# Reshaping a nanobody against a bacterial cupin

The starting design was a 123-residue nanobody docked against a bacterial cupin type-2 domain-containing protein. All structures and binding outcomes here are computational predictions, presumably reasonable guesses but not measured results.

Target: MKTITTLLLSLFSLLVYSQEFVGEFNKVRPDSAFENIHIHQISTNPNSTTFAIWVKNKVKIHKHVNHVEHIYITQGEGRFQLGSTTYHIEPGDLIIVPEDTWHGVSVTSDVPLRVISIQTPEFNGIDRIFKD

Starting nanobody: QVQLQESGGGLVQAGGSLRLSCTTSGLTSSNSVVSWFRQAPGEEREFVGAILWSGDITDYADSVKGRFTISRDNAKNTFYLQMNSLKTEDTAVYYCAAVEYKRNNGEYIGDYWGQGTQVTVSS

Numbering runs sequentially along each chain, without an antibody scheme. The binder's Val33, Ala50 and Leu52 surrounded target Ile126, while framework Phe37 and Phe47 met target Ile129. Binder Asp59 and the Tyr60 backbone hydrogen-bonded to target Asn66. The third binding loop, CDR3, reached target Ile37, Lys60, Arg128 and Phe130.

## p.Tyr101Lys, p.Asn105Ser and p.Tyr108Phe

Binder Tyr101 lay against target Arg128 and Phe130, Asn105 hydrogen-bonded to target Ile37's backbone, and Tyr108 met target Lys60 and Phe130. In the model, these substitutions appeared to leave the nanobody far worse at binding. No reliable pose emerged. Lysine may have been repelled by Arg128.

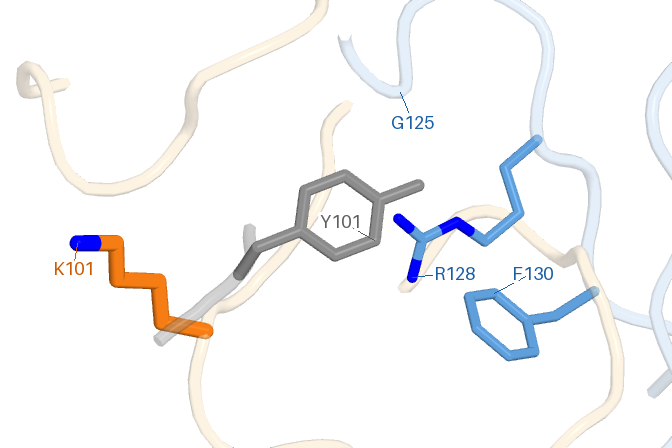
Overlay of p.Tyr101Lys near target Arg128 and Phe130, with the old side chain gray, the new orange and target residues blue. Only one of the repeated predictions is pictured each time, with dashes for its possible hydrogen bonds; the description keeps to bonds found in a majority of the models.

## p.Glu107Asp and p.Tyr108Asn

Binder Glu107 rested on target Ile37, and Tyr108 on target Lys60 and Phe130. Once both were replaced, the nanobody became a weaker predicted binder. The pose shifted, with Asp107 hydrogen-bonding to target Asn36 and Asn108 to Lys60, still touching Phe130. Those bonds perhaps failed to repay the lost packing.

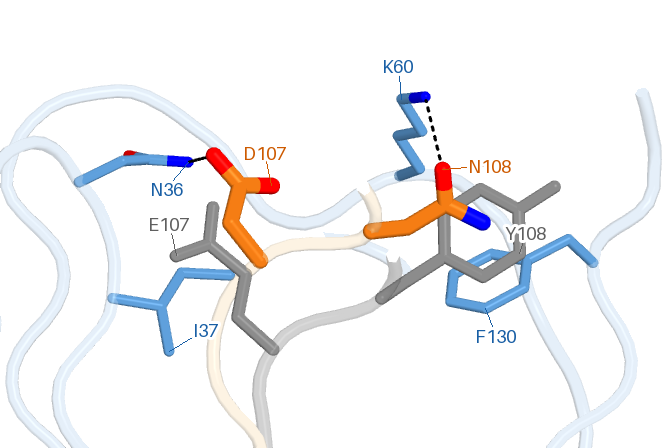
Substitutions p.Glu107Asp and p.Tyr108Asn beside target Asn36, Ile37, Lys60 and Phe130.

## p.Tyr101Ile and p.Gly106Val

Binder Tyr101 covered target Arg128 and Phe130, while Gly106 grazed target Ile39 and Arg128. Against this mutant, the starting design was predicted to remain much the better binder. The mutant found no convincing placement. Branched side chains may have constrained the loop without replacing tyrosine's flat face.

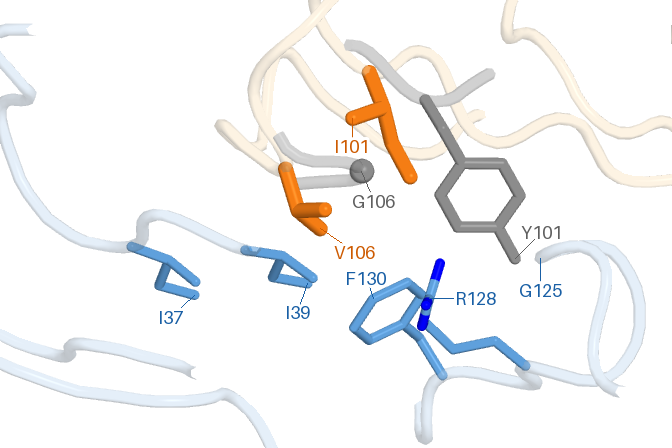
Substitutions p.Tyr101Ile and p.Gly106Val near target Ile39, Arg128 and Phe130.

## p.Lys102Asp and p.Gly106Phe

Binder Lys102 had no lasting target contact, and Gly106 only brushed the surface. The modelled pair left the nanobody better at binding, and this mutant became the best design so far. Phe106 nestled against target Phe123 and Asn124 and made a backbone hydrogen bond with target Arg128. Added buried surface plausibly helped, though Asp102, still out of contact, may have contributed.

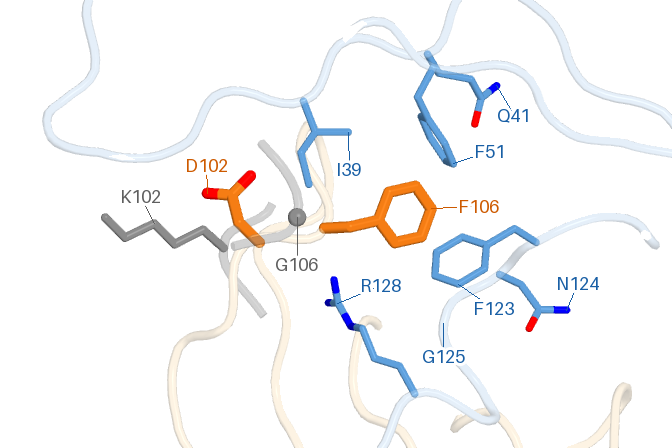
Substitutions p.Lys102Asp and p.Gly106Phe near target Phe123, Asn124 and Arg128.

## p.Val99Glu and p.Asn105Asp

Binder Val99 made no steady contact, and Asn105 now skimmed target His38 and Ile39. With both changed, the nanobody became a far weaker predicted binder. Its docking was uncertain, and the old contacts offered little explanation; extra negative charge might have unsettled CDR3.

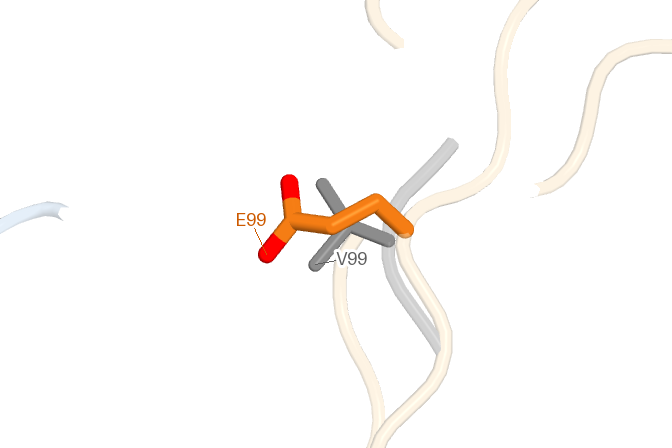
Overlay of p.Val99Glu, with no target residue close enough to draw.

## p.Asn31Arg, p.Trp53Arg and p.Ser54Thr

None of these binder positions touched the target consistently. The best design so far was expected to stay the better binder. The replacements also made no steady contact, although binder Ile57 gained packing on target Asn124. The contacts did not explain the decline.

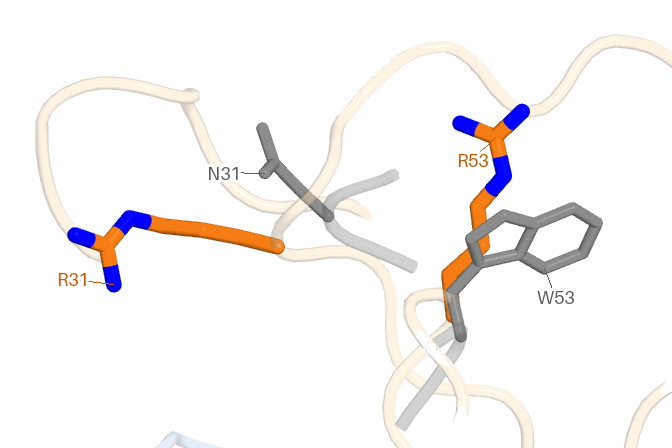
Substitutions p.Asn31Arg and p.Trp53Arg, with no target residue within drawing range.

## p.Ile51Gln, p.Tyr101Glu and p.Phe106Ser

Binder Ile51 grazed target Ile126, Tyr101 leaned on target Arg128, and Phe106 met target Phe123, Asn124 and Arg128. In the model, binding appeared far worse. In a shifted pose, Glu101 formed a salt bridge with Arg128 and touched target Phe130, while Ser106 hydrogen-bonded to Arg128 and met target Ile39. Gln51 lost contact, and binder Asp59 stopped packing against target Asn66. Polar pairings apparently could not replace two rings.

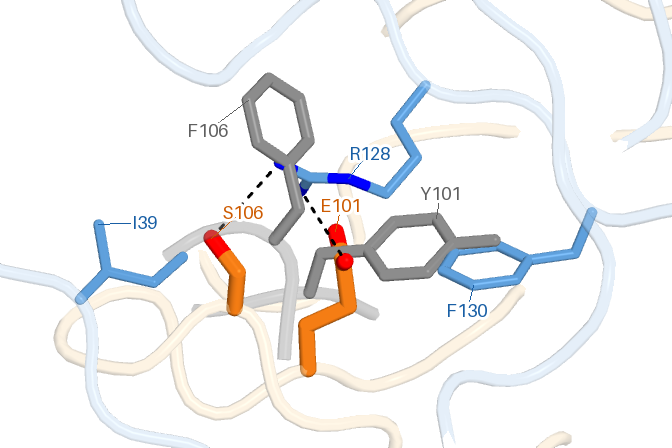
Overlay of p.Tyr101Glu and p.Phe106Ser beside target Ile39, Arg128 and Phe130.

## p.Asp59Val, p.Asn104Asp and p.Phe106Gly

Binder Asp59 hydrogen-bonded to target Asn66 and touched target Ile126, near the like charge of target Asp127. Asn104 was free of steady contacts, and Phe106 lay on target Phe123 and Asn124. The substitutions produced a much weaker predicted binder, with no dependable pose. Valine cannot make aspartate's side-chain hydrogen bond, and glycine surrendered the ring, so either may have hurt.

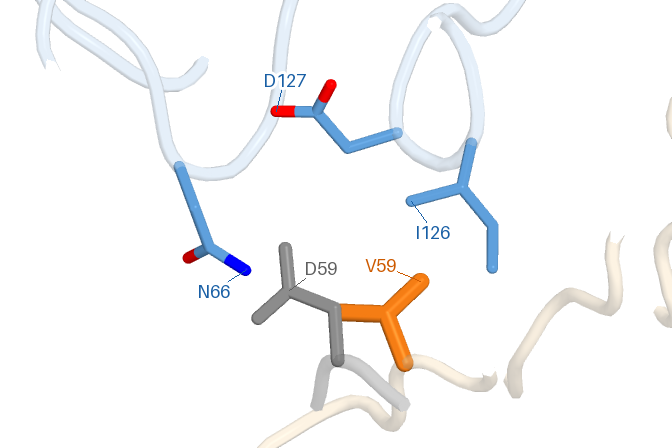
Substitution p.Asp59Val beside target Asn66, Ile126 and Asp127.

## p.Asp59Tyr and p.Asn104His

Binder Asp59 held target Asn66, while Asn104 had no regular partner. The best design so far remained by far the better binder in the prediction. The mutant could not be placed confidently. Since Phe106 was retained this time, suspicion fell on losing Asp59, though position 104 changed in both mutants.

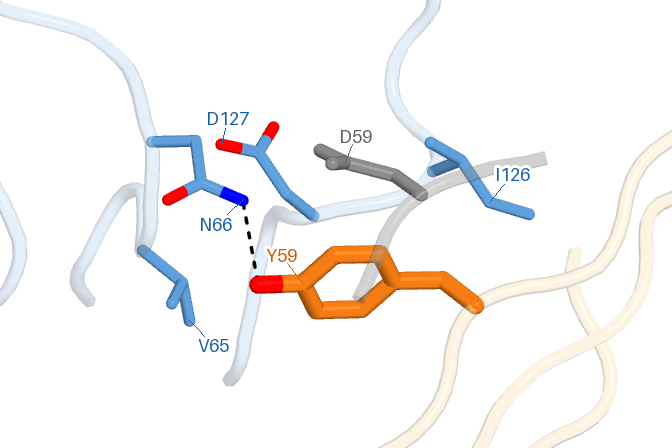
Substitution p.Asp59Tyr near target Val65, Asn66, Ile126 and Asp127.

## p.Val33Ile, p.Ile51Ala and p.Thr58Arg

Binder Val33 pressed against target Ile126, which Ile51 and Thr58 only brushed. These substitutions appeared to make modelled binding far worse. Ile33 and Ala51 kept similar contacts, while Arg58 had none. Binder Ile57 gained target Asn124 and Ile126, and Phe106 lost its backbone bond with target Arg128. Such modest changes left the large drop unexplained.

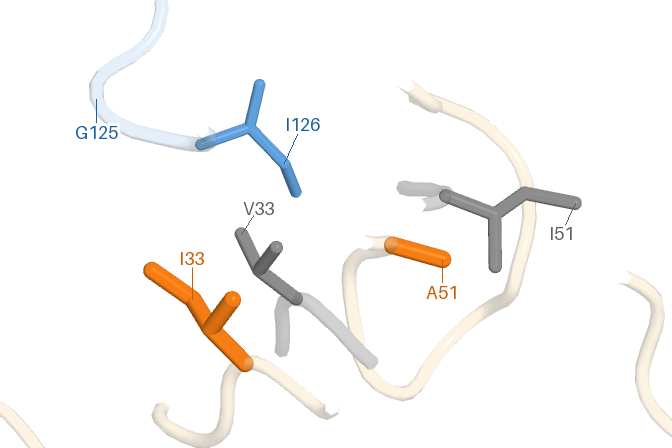
Substitutions p.Val33Ile and p.Ile51Ala beside target Gly125 and Ile126.

## p.Val33Ala and p.Ala50Phe

Binder Val33 and Ala50 both cradled target Ile126. Once they were replaced, predicted binding became far weaker, and no trustworthy pose remained. Shrinking one wall of this pocket while enlarging another probably spoiled its fit.

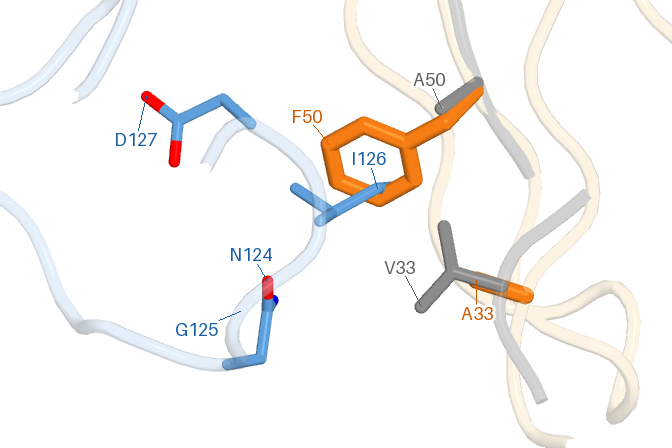
Overlay of p.Val33Ala and p.Ala50Phe around target Ile126.

## p.Ala50Ile, p.Asp59Asn and p.Phe106Leu

Binder Ala50 touched target Ile126, Asp59 bonded to target Asn66, and Phe106 met target Phe123 and Asn124. The best design so far was predicted to outperform this mutant by a wide margin. Docking was again unresolved. The last two swaps were chemically conservative, so crowding at position 50 was a plausible but unproven cause.

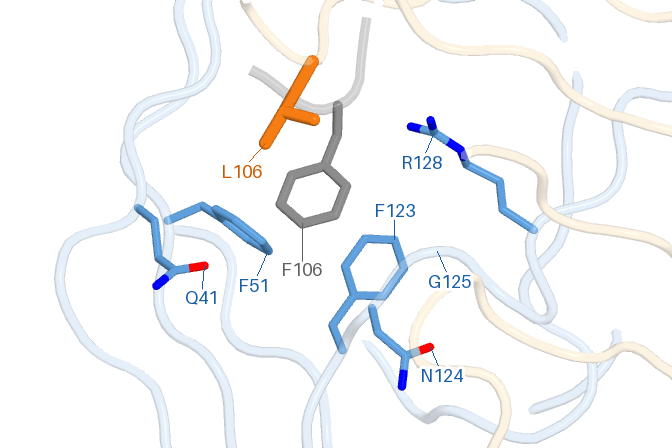
Overlay of p.Phe106Leu near target Phe123, Asn124 and Arg128.

## p.Tyr101His, p.Asn105Gln and p.Tyr108Gly

Binder Tyr101 rested on target Arg128, Asn105 skimmed target His38 and Ile39, and Tyr108 met target Phe130. In the model, binding appeared no better or worse, and the mutant was not kept. The pose moved, leaving His101 and Gln105 with glancing contacts and Gly108 with none. Binder Phe106 gained target Ile37, Ile39 and His62, perhaps compensating.

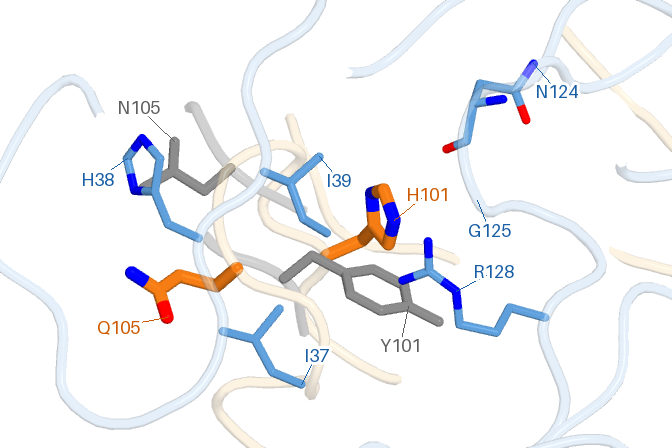
Substitutions p.Tyr101His and p.Asn105Gln near target Ile39 and Arg128.

## p.Trp53Arg, p.Ser54Thr and p.Val99Thr

None of these binder residues had a steady target partner. With the substitutions in place, the nanobody became a tighter predicted binder and the new best design so far. The replacements stayed out of contact, but binder Ile57 gained target Asn124 and Ile126, and Tyr101 regained target Phe130. Phe106 lost its backbone bond with target Arg128.

The first two substitutions had fared worse alongside p.Asn31Arg, suggesting that Thr99 helped, Arg31 hurt, or both. Any benefit was probably indirect, through loop shape.

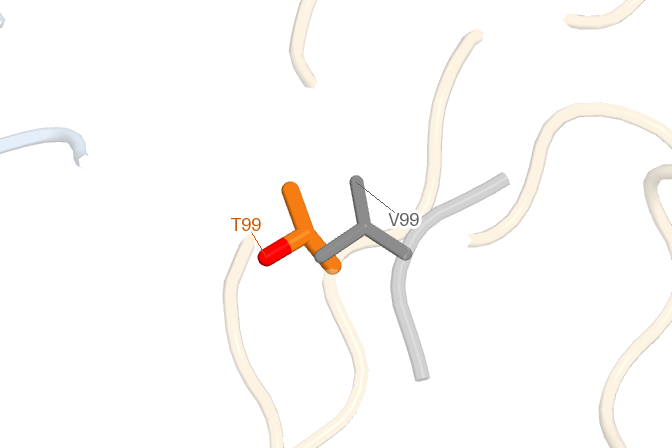
Substitution p.Val99Thr, with no target residue near enough to show.

## p.Leu52Trp, p.Ile57Gln and p.Asp59Trp

All three binder residues touched target Ile126; Ile57 also met target Asn124, and Asp59 bonded to target Asn66. The best design so far was expected to remain much the stronger binder. The mutant had no credible pose. Two tryptophans probably overcrowded the patch, while glutamine made it less hydrophobic.

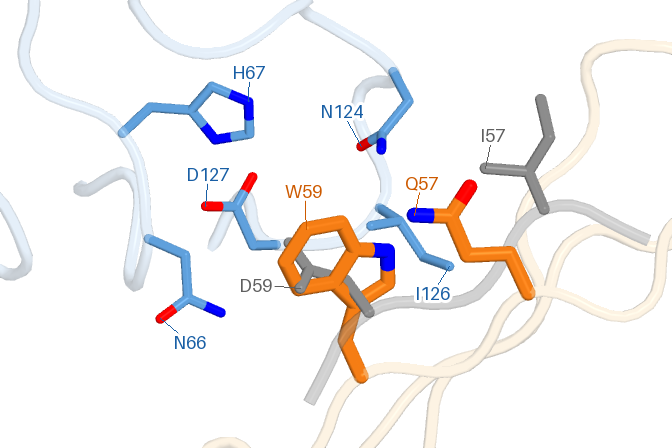
Substitutions p.Ile57Gln and p.Asp59Trp near target Asn66, Asn124 and Ile126.

## p.Asp59Ser, p.Tyr101Ser and p.Tyr108Ser

Binder Asp59 held target Asn66, Tyr101 hydrogen-bonded to target Arg128, Tyr108 met target Lys60, and both tyrosines touched target Phe130. The serines appeared to leave modelled binding far worse. The nanobody shifted, and Ser59 bonded to target Lys63 and Asp100 instead. The other serines only grazed the old partners, and binder Phe47 and Ile57 lost packing. Serine was probably too small to maintain the interface.

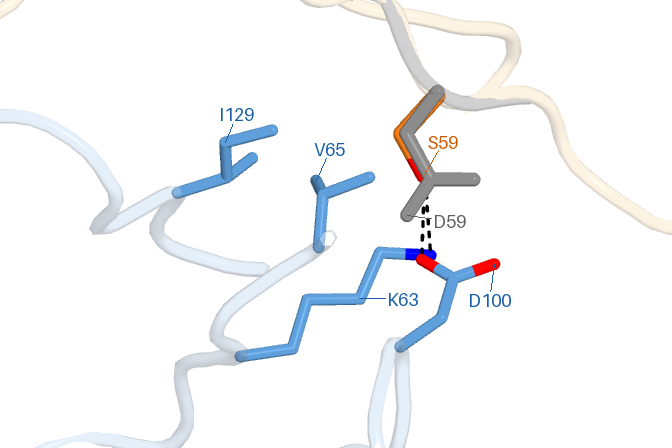
Overlay of p.Asp59Ser near target Lys63, Val65, Asp100 and Ile129.

## The final design

The best design overall carried p.Trp53Arg, p.Ser54Thr, p.Val99Thr, p.Lys102Asp and p.Gly106Phe. It was predicted to bind far better than the start, with moderate confidence in its interface.

Final nanobody: QVQLQESGGGLVQAGGSLRLSCTTSGLTSSNSVVSWFRQAPGEEREFVGAILRTGDITDYADSVKGRFTISRDNAKNTFYLQMNSLKTEDTAVYYCAATEYDRNNFEYIGDYWGQGTQVTVSS

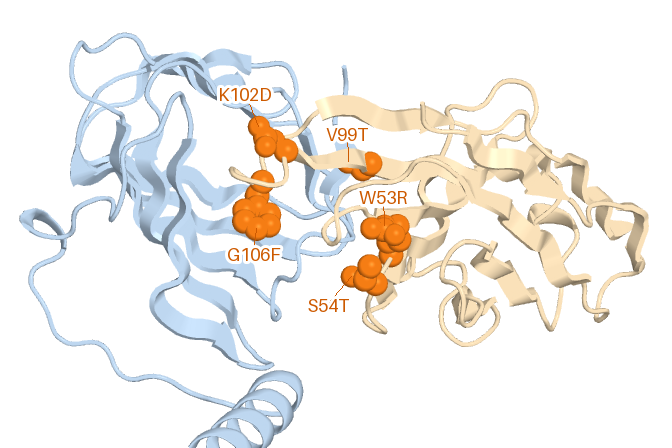
The final complex, with the target pale blue, the binder pale orange and substituted side chains as orange spheres.

## What this target wants

The predictions favored a snug hydrophobic pocket around target Ile126, built from binder Val33, a small Ala50, Leu52 and Ile57. Framework Phe37 and Phe47, never varied, covered target Ile129. At target Asn66, they favored binder Asp59 despite nearby target Asp127: every mutant replacing it fared far worse, though each carried other substitutions.

In CDR3, they favored a ring at 101 against target Arg128 and Phe130; only the histidine-bearing mutant matched tyrosine. They also leaned toward phenylalanine at 106, although it was never tested alone and was not among the final pose's main contacts. Tyr108 covered target Lys60 and Phe130 but seemed dispensable in one combination.

The predictions argued against adding bulk around target Ile126, giving up the hydrogen bond to target Asn66, or trading the binder's rings at 101 and 106 for small polar or charged side chains.